Side-chain replacements in a nanobody against thioredoxin

The surface this nanobody covers is built around thioredoxin's Trp-Cys-Gly-Pro-Cys active-site motif. It takes in two neighboring loops with exposed backbone and extends to a short helix on one side. No binding was measured here: every structure and outcome comes from a prediction model.

Target sequence: MSSDLPVVVDFWAPWCGPCKQFAPIFEMVAAPFAERARFVKANTQNETVLGQRYNIRSIPTIAIFHHEQELARVSGAMSPQQLHKWLEEVLGGVGW

Starting nanobody: QVQLVESGGGLVQAGGSLRLSCAASGRTSGIEGMGWFRQAPGKERDIVAAIEWRSGKTYYADSVKGRFTISRDNAKNTVYLQMNSLKPEDTAVYYCNAGVLNAPLGLVEFSWGQGTQVTVSS

A model of the two together, with the target as the first chain:
């Protein structure tokens, strides 16, 4: 990673309808957190090692990592308000 | 819930061909995509090919492009993998995978078959 920030990962697939609907929400909510976390997307059809390693059984799944430790995960598309609240809870709880 | 049953694996000489099939049963109306993964001994499970169920759009790992073809039969809820020009490095257990929509939860859940062995001898 380019910094010591937590990493927020959106696990998705190109044929996944809910994933496509969630993508713009993920991008929109990333902006206010840009100094607190790094946001990346992981295509489960290309990056199968990550999906297998973290036992991703459904998509979209949004997970937060820091120092290779999973802090939290949520499965299913979220509204912008739900995602923002969840990020505040997880990142704020650990000082980020 | 969706159940997946693979068939068509076996032993074949390098340069040969095999055709795998995977039949889906159960609550198949929610299938969004199906595909094939493989796992060689001591290695992690890797993508081979996938197909978007409604559109028929296909996706392939670079290592199999031009040699493998994924196709589907919507009426039979079955996906196929035609494997041509097989190499010893293609030796693996091949797993069928399906992504099934759970609309109330806004997510797609993965289902897996038990796998079928493909062995390519030189």
């Amino acid at each position: 990673m380019s910094s010591d920030l937590p990493v927020v990962v959106d696990f998705w697939a190109p044929w996944c309808g809910p994933c496509k609907q969630f993508a713009p929400i993920f991008e929109m909510v990333a902006a206010p957190f840009a100094e607190r976390a790094r946001f990346v997307k992981a295509n489960t059809q290309n990056e199968t090692v990550l999906g297998q390693r973290y036992n991703i059984r459904s998509i979209p799944t949004i997970a937060i990592f820091h120092h290779e430790q999973e802090l939290a995960r949520v499965s299913g598309a979220m509204s912008p308000q739900q995602l923002h609240k969840w990020l505040e809870e997880v990142l704020g709880g650990v000082g980020w | 819930q969706v159940q997946l049953v693979e068939s068509g694996g076996g032993l074949v000489q390098a340069g040969g061909s095999l055709r795998l099939s995977c039949a889906a049963s159960g609550r198949t109306s929610g299938i969004e995509g199906m595909g094939w993964f493989r796992q060689a001994p001591g290695k992690e499970r890797d993508i081979v090919a996938a197909i978007e169920w409604r559109s028929g759009k296909t996706y392939y790992a670079d290592s199999v492009k031009g040699r493998f073809t994924i196709s589907r039969d919507n009426a039979k809820n079955t996906v196929y993998l035609q494997m041509n020009s097989l190499k010893p490095e293609d030796t693996a257990v091949y797993y069928c995978n399906a992504g099934v929509l759970n609309a109330p939860l806004g997510l797609v859940e993965f289902s897996w078959g038990q796998g079928t062995q493909v062995t390519v001898s030189s």

Numbering runs sequentially along each chain, with no antibody numbering scheme. At the start, the nanobody's CDR3 loop makes backbone hydrogen bonds to target Arg57, Ile59 and Ala77. CDR1 and CDR2 meet target Trp15 and its neighbors, while the framework leans on the helix bearing target Thr48, Val49 and Gln52. Each round alters the best nanobody so far, which I call the parent sequence, and is judged against it.

Round 1 combines Glu32Leu in CDR1 with Leu107Asn in CDR3, and in the prediction the pair seems to hurt binding. Leucine at 32 still rests on target Trp15, but cannot make glutamate's hydrogen bond to the backbone of target Gly17. Leu107 lies against target Ser58, Ser75 and Gly76, which the shorter asparagine only grazes. The backbone bond from nanobody Gly106 to target Ala77 also goes. Either replacement could be responsible, and neither is kept.

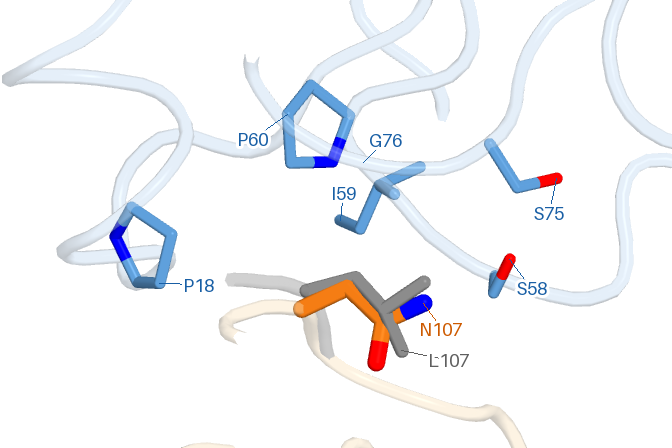
Leu107Asn near target Ser58, Ser75 and Gly76, with the old side chain in gray, the new one in orange and target residues in blue. Here and below, any dashes link polar atoms that lie close in one sampled model; the text follows the consensus of the predictions, so the two can differ.

Round 2 tries Leu107Lys, and the variant's predicted binding surpasses that of the parent sequence. Lysine keeps the contacts with target Ser75 and Gly76 and adds a hydrogen bond to Ser75. Nanobody Glu109 picks up target Ser58, although a few contacts slip elsewhere, including framework ones with target Thr48 and Val49. A long hydrocarbon stem with a polar tip plausibly suits this serine-lined patch. Lys107 joins the parent sequence.

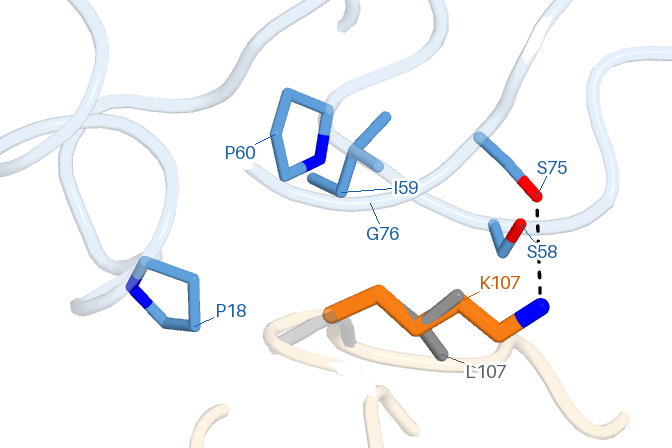
Leu107Lys with target Ser58, Ser75 and Gly76.

Round 3 is Glu109Lys in CDR3, and the call is that predicted binding is about flat. Glutamate rests against target Ser58, whereas lysine merely brushes Arg57 and Ser58, and nanobody Lys107 loses its bond to target Ser75. Tolerating a charge reversal suggests that this side chain contributes little. It also cautions against crediting the lysine at 107 solely for its hydrogen bond. Glu109 stays.

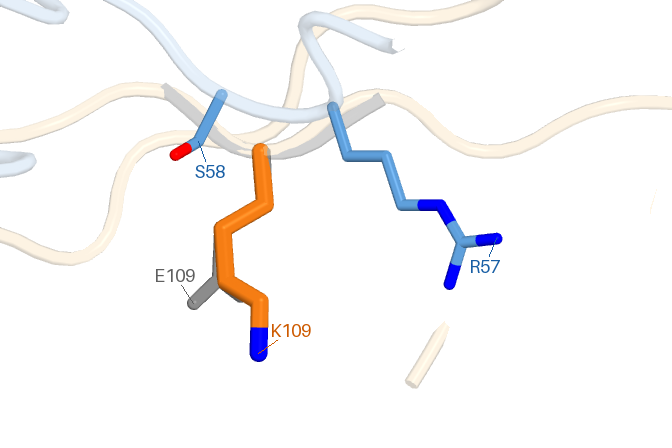
Glu109Lys beside target Arg57 and Ser58.

Round 4 makes Phe110Gly in CDR3, and the model estimates that it greatly diminishes binding. The phenylalanine ring touches target Trp15, Ile56, Arg57 and Ile59. Glycine retains only the backbone hydrogen bond to Arg57, and small contact gains elsewhere come with other losses. Removing the side chain probably leaves a largely hydrophobic hollow empty and may loosen the loop as well. The parent sequence keeps Phe110.

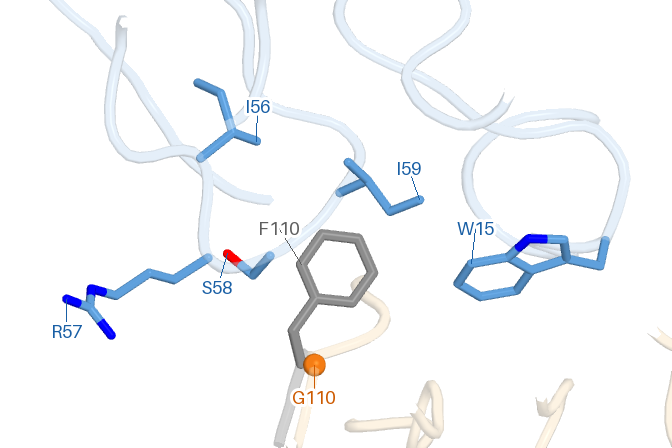
Phe110Gly among target Trp15, Ile56, Arg57 and Ile59.

Round 5 brings Val108Ala in CDR3, with which affinity for the target is expected to increase. Valine presses on target Trp15, Cys16 and Pro18. Alanine keeps just the Trp15 contact, along with the backbone hydrogen bond to target Ile59. Since the variant fares better while touching less, I infer that space is tight here and that a methyl group lets the backbone settle more comfortably. Ala108 is carried forward.

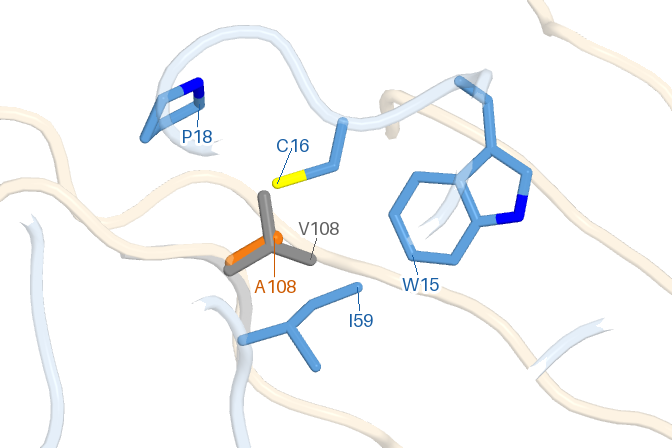
Val108Ala with target Trp15, Cys16, Pro18 and Ile59.

Round 6 tests Tyr59Gly in the nanobody's CDR2, and the computed effect on binding is negative. The tyrosine lies against target Pro14, a common pairing of an aromatic ring with proline, while glycine makes no lasting contact with the target. The cost may come from that loss or from extra flexibility in CDR2. Tyr59 is retained.

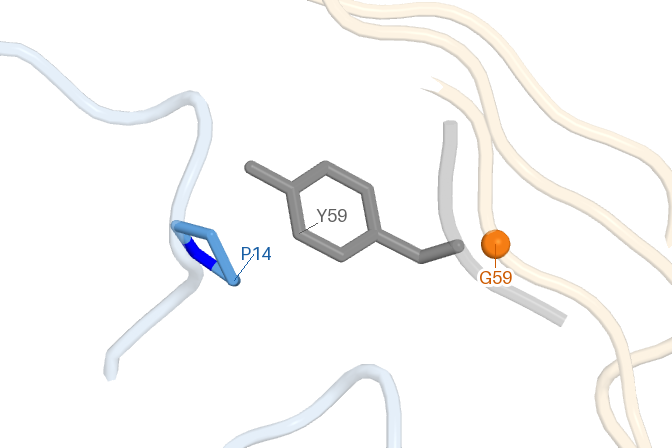
Tyr59Gly next to target Pro14.

Round 7 is the reversion Lys107Leu, which the model suggests hurts binding. Leucine covers the same target residues, Ser58, Ser75 and Gly76, but cannot hydrogen bond to Ser75, and nanobody Glu109 lets go of target Ser58. Lysine has now come out ahead of leucine with either valine or alanine at 108, supporting the idea that this patch prefers a polar tip. Lys107 stays.

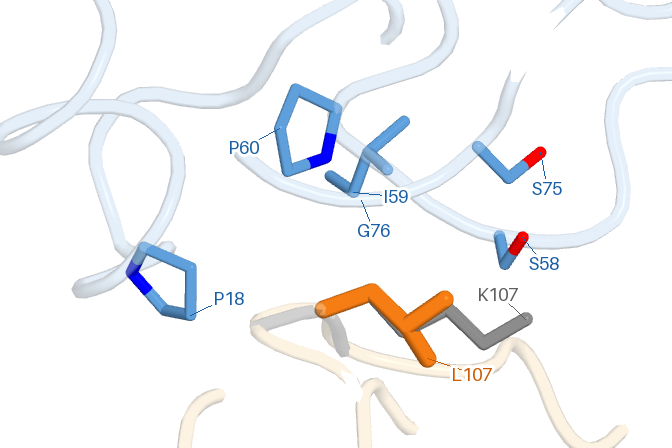
Lys107Leu against target Ser58, Ser75 and Gly76.

Round 8 introduces Ala108Arg, and modelled binding trails far behind that of the parent sequence. Alanine tucks against target Trp15 while its backbone bonds to target Ile59. With arginine the model cannot place the nanobody reliably, so there are no new contacts to interpret. A long, charged side chain probably has nowhere to go in a spot where even valine seems large. The replacement is dropped.

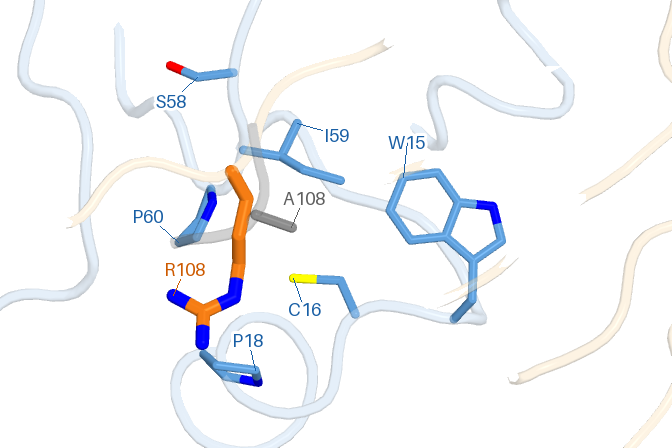
Ala108Arg amid target Trp15, Cys16, Pro18 and Ile59.

Round 9 turns to Gly99Met near the start of CDR3, and the prediction has binding sharply down. Glycine hardly reaches target Trp15. Methionine contacts Trp15, Cys16 and Ile59, and the nanobody gains some bonds to the target helix, but established interactions give way. Nanobody Glu32 leaves target Trp15, nanobody Tyr59 leaves target Pro14, and the salt bridge from nanobody Glu52 to target Lys20 breaks. The added bulk appears to push the partners out of alignment, and Gly99 remains.

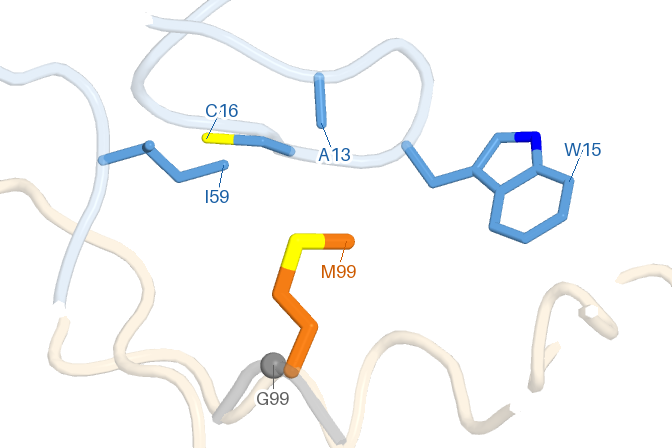
Gly99Met with target Trp15, Cys16 and Ile59.

Round 10 pairs Gly99Pro with Ala108Met, and the model estimates a large drop in binding. Both original residues are small and sit by target Trp15, and the variant has no trustworthy docked arrangement. Proline could distort the base of the loop and methionine could overfill the space at 108, but this pair cannot separate those explanations. Neither is kept.

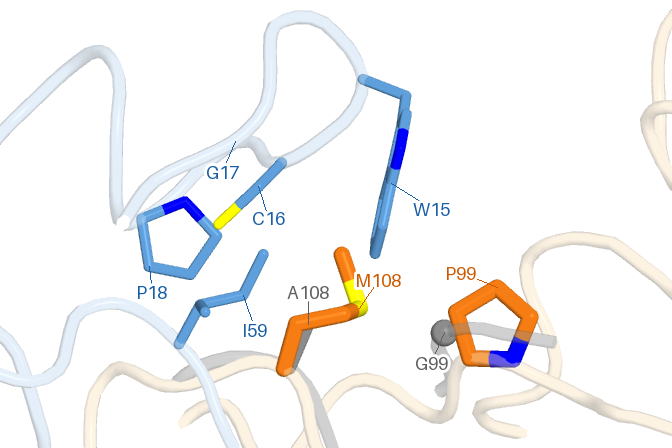
Gly99Pro and Ala108Met near target Trp15, Cys16, Pro18 and Ile59.

Round 11 tries Gly99Gln, with which predicted affinity decreases. Glutamine hydrogen bonds to the backbone of target Pro14 and Trp15, something glycine does not do. Yet, as with methionine, nanobody Glu32 loses target Trp15 and the salt bridge to target Lys20 disappears. A polar and a nonpolar side chain causing the same disruption points to size as the likely problem. The parent sequence keeps Gly99.

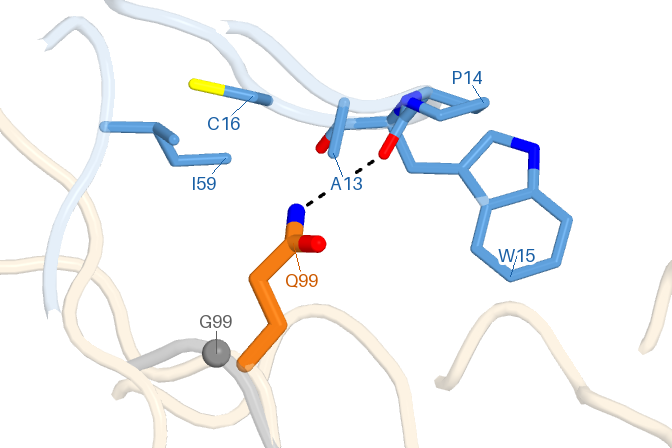
Gly99Gln beside target Pro14 and Trp15.

Round 12 is Gly106Ser in CDR3, and its predicted effect on binding is negative. Both residues make the backbone hydrogen bond to target Ala77, and the only other difference is an added bond from the backbone of nanobody Arg45 to target Gln52. The contacts do not explain the decline. Serine is not adopted.

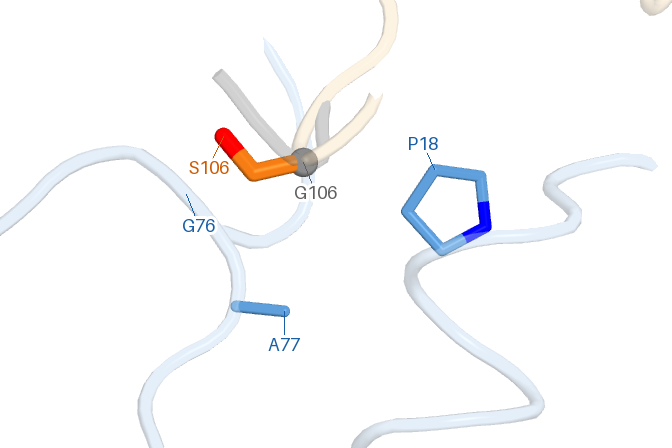
Gly106Ser near target Pro18, Gly76 and Ala77.

Round 13 combines Gly106Asn with Phe110Val, and together they seem to help binding in the model. Asparagine keeps the backbone bond to target Ala77 and also nestles against that residue. Valine gives up phenylalanine's reach to target Ile56 and Ile59, but still touches Trp15 and Arg57 and keeps the backbone bond to Arg57. Contacts around the target helix reshuffle, with nanobody Glu44, Arg45 and Ala50 gaining while Asp46 and Ile47 lose Thr48. A more compact residue at 110 may let the nanobody seat differently, though neither replacement is tested alone and the credit belongs to the pair. Both enter the parent sequence.

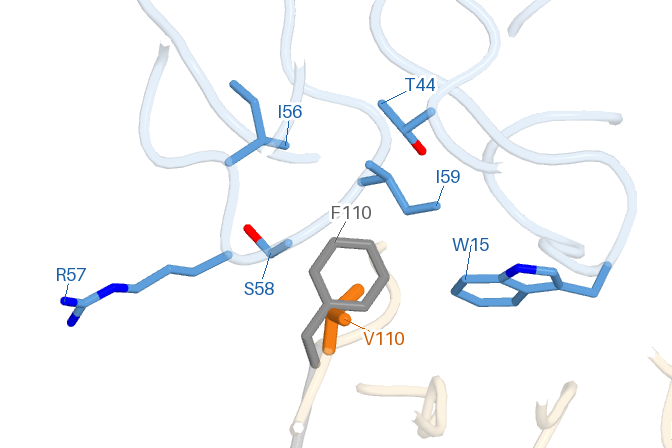
Phe110Val with target Trp15, Ile56, Arg57 and Ile59.

Round 14 makes Asn106Phe and Ala108Asn, and computed binding falls short of the parent sequence. Phenylalanine makes the same contacts with target Ala77 that asparagine does. The new asparagine at 108 keeps alanine's contacts and adds target Cys16, but nanobody Glu32 and Val110 both lose target Trp15. That would fit crowding at 108, although the phenylalanine may also contribute. Both are discarded.

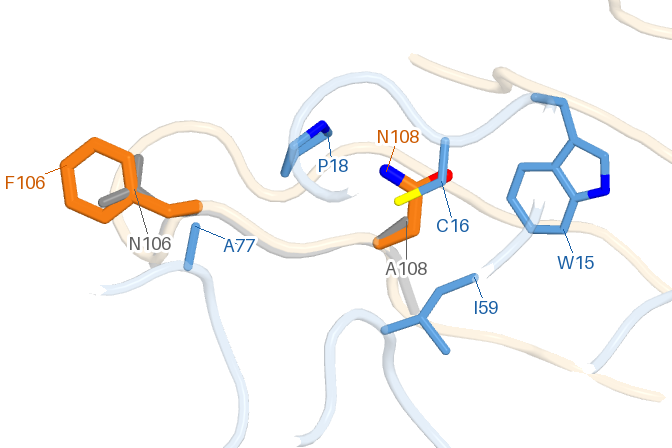
Asn106Phe and Ala108Asn with target Trp15, Cys16 and Ala77.

Round 15 tests Asn106Pro, and the computed call is that binding is far down. Proline preserves the contact and backbone bond with target Ala77, so the visible losses lie further along the loop. Nanobody Lys107 loses target Ser58 and its hydrogen bond to Ser75, and nanobody Val110 no longer rests against target Arg57. Proline's ring restricts the backbone, which probably misplaces the residues that follow. Asn106 stays.

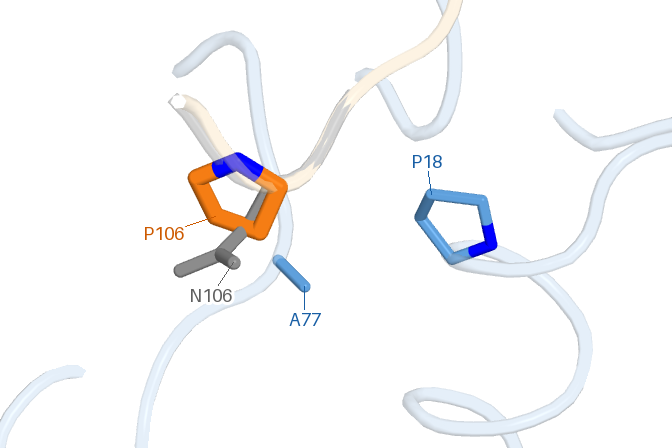
Asn106Pro near target Pro18 and Ala77.

Round 16 is Val110Trp, which the model estimates diminishes binding severely. Tryptophan keeps valine's contacts, reaches target Ile59 and adds a hydrogen bond to the backbone of target Ile56. Meanwhile nanobody Arg45 stops leaning on target Thr48, though it gains a bond to Gln52, and nanobody Ala50 leaves target Gln45. The bulky indole may wedge the framework out of position despite its own extra contacts. Val110 is retained.

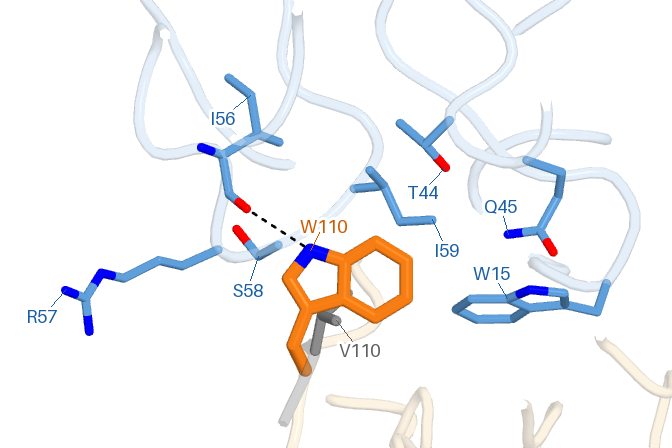
Val110Trp among target Trp15, Gln45, Ile56, Arg57 and Ile59.

The best design overall is the one from round 13, carrying Gly106Asn, Leu107Lys, Val108Ala and Phe110Val. Its predicted binding is far better than that of the starting nanobody, and the model is confident about its interface.

Final nanobody: QVQLVESGGGLVQAGGSLRLSCAASGRTSGIEGMGWFRQAPGKERDIVAAIEWRSGKTYYADSVKGRFTISRDNAKNTVYLQMNSLKPEDTAVYYCNAGVLNAPLNKAEVSWGQGTQVTVSS

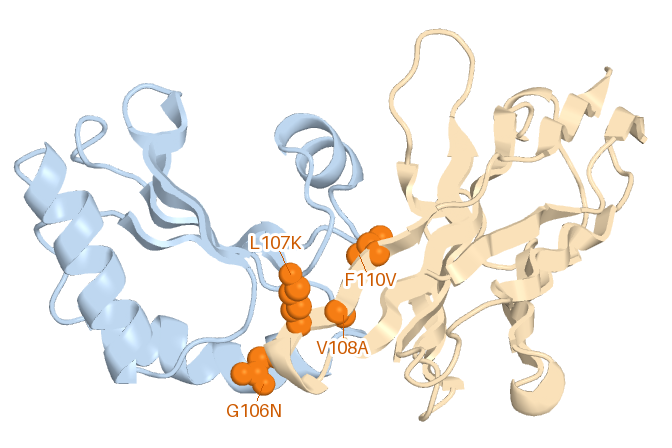
The whole final complex, with thioredoxin in pale blue, the nanobody in pale orange and the side chains that differ from the start as orange spheres.

For this target, the predictions favor a CDR3 whose backbone bonds to target Ala77, Ile59 and Arg57 through nanobody positions 106, 108 and 110. They favor lysine at 107, long and polar-tipped against target Ser75, and a small alanine at 108 beside target Trp15. Position 110 appears to need a hydrophobic side chain of moderate size, with valine at 110 and asparagine at 106 the best pairing tried. Position 109 tolerates either charge.

Around that loop, the predictions favor leaving glycine at 99 and preserving nanobody Glu32 against target Trp15 and Gly17, the salt bridge from nanobody Glu52 to target Lys20, and the framework's hold on the target helix. Nanobody Tyr59 is preferred to glycine, although its contact with target Pro14 is not among those of the final model. The things to avoid are bulk at 99 or 108, serine or proline at 106, and glycine or tryptophan at 110. Near target Trp15, the designs with the best predicted binding use compact side chains, and extra contacts made by larger ones repeatedly come at the expense of the surrounding interface.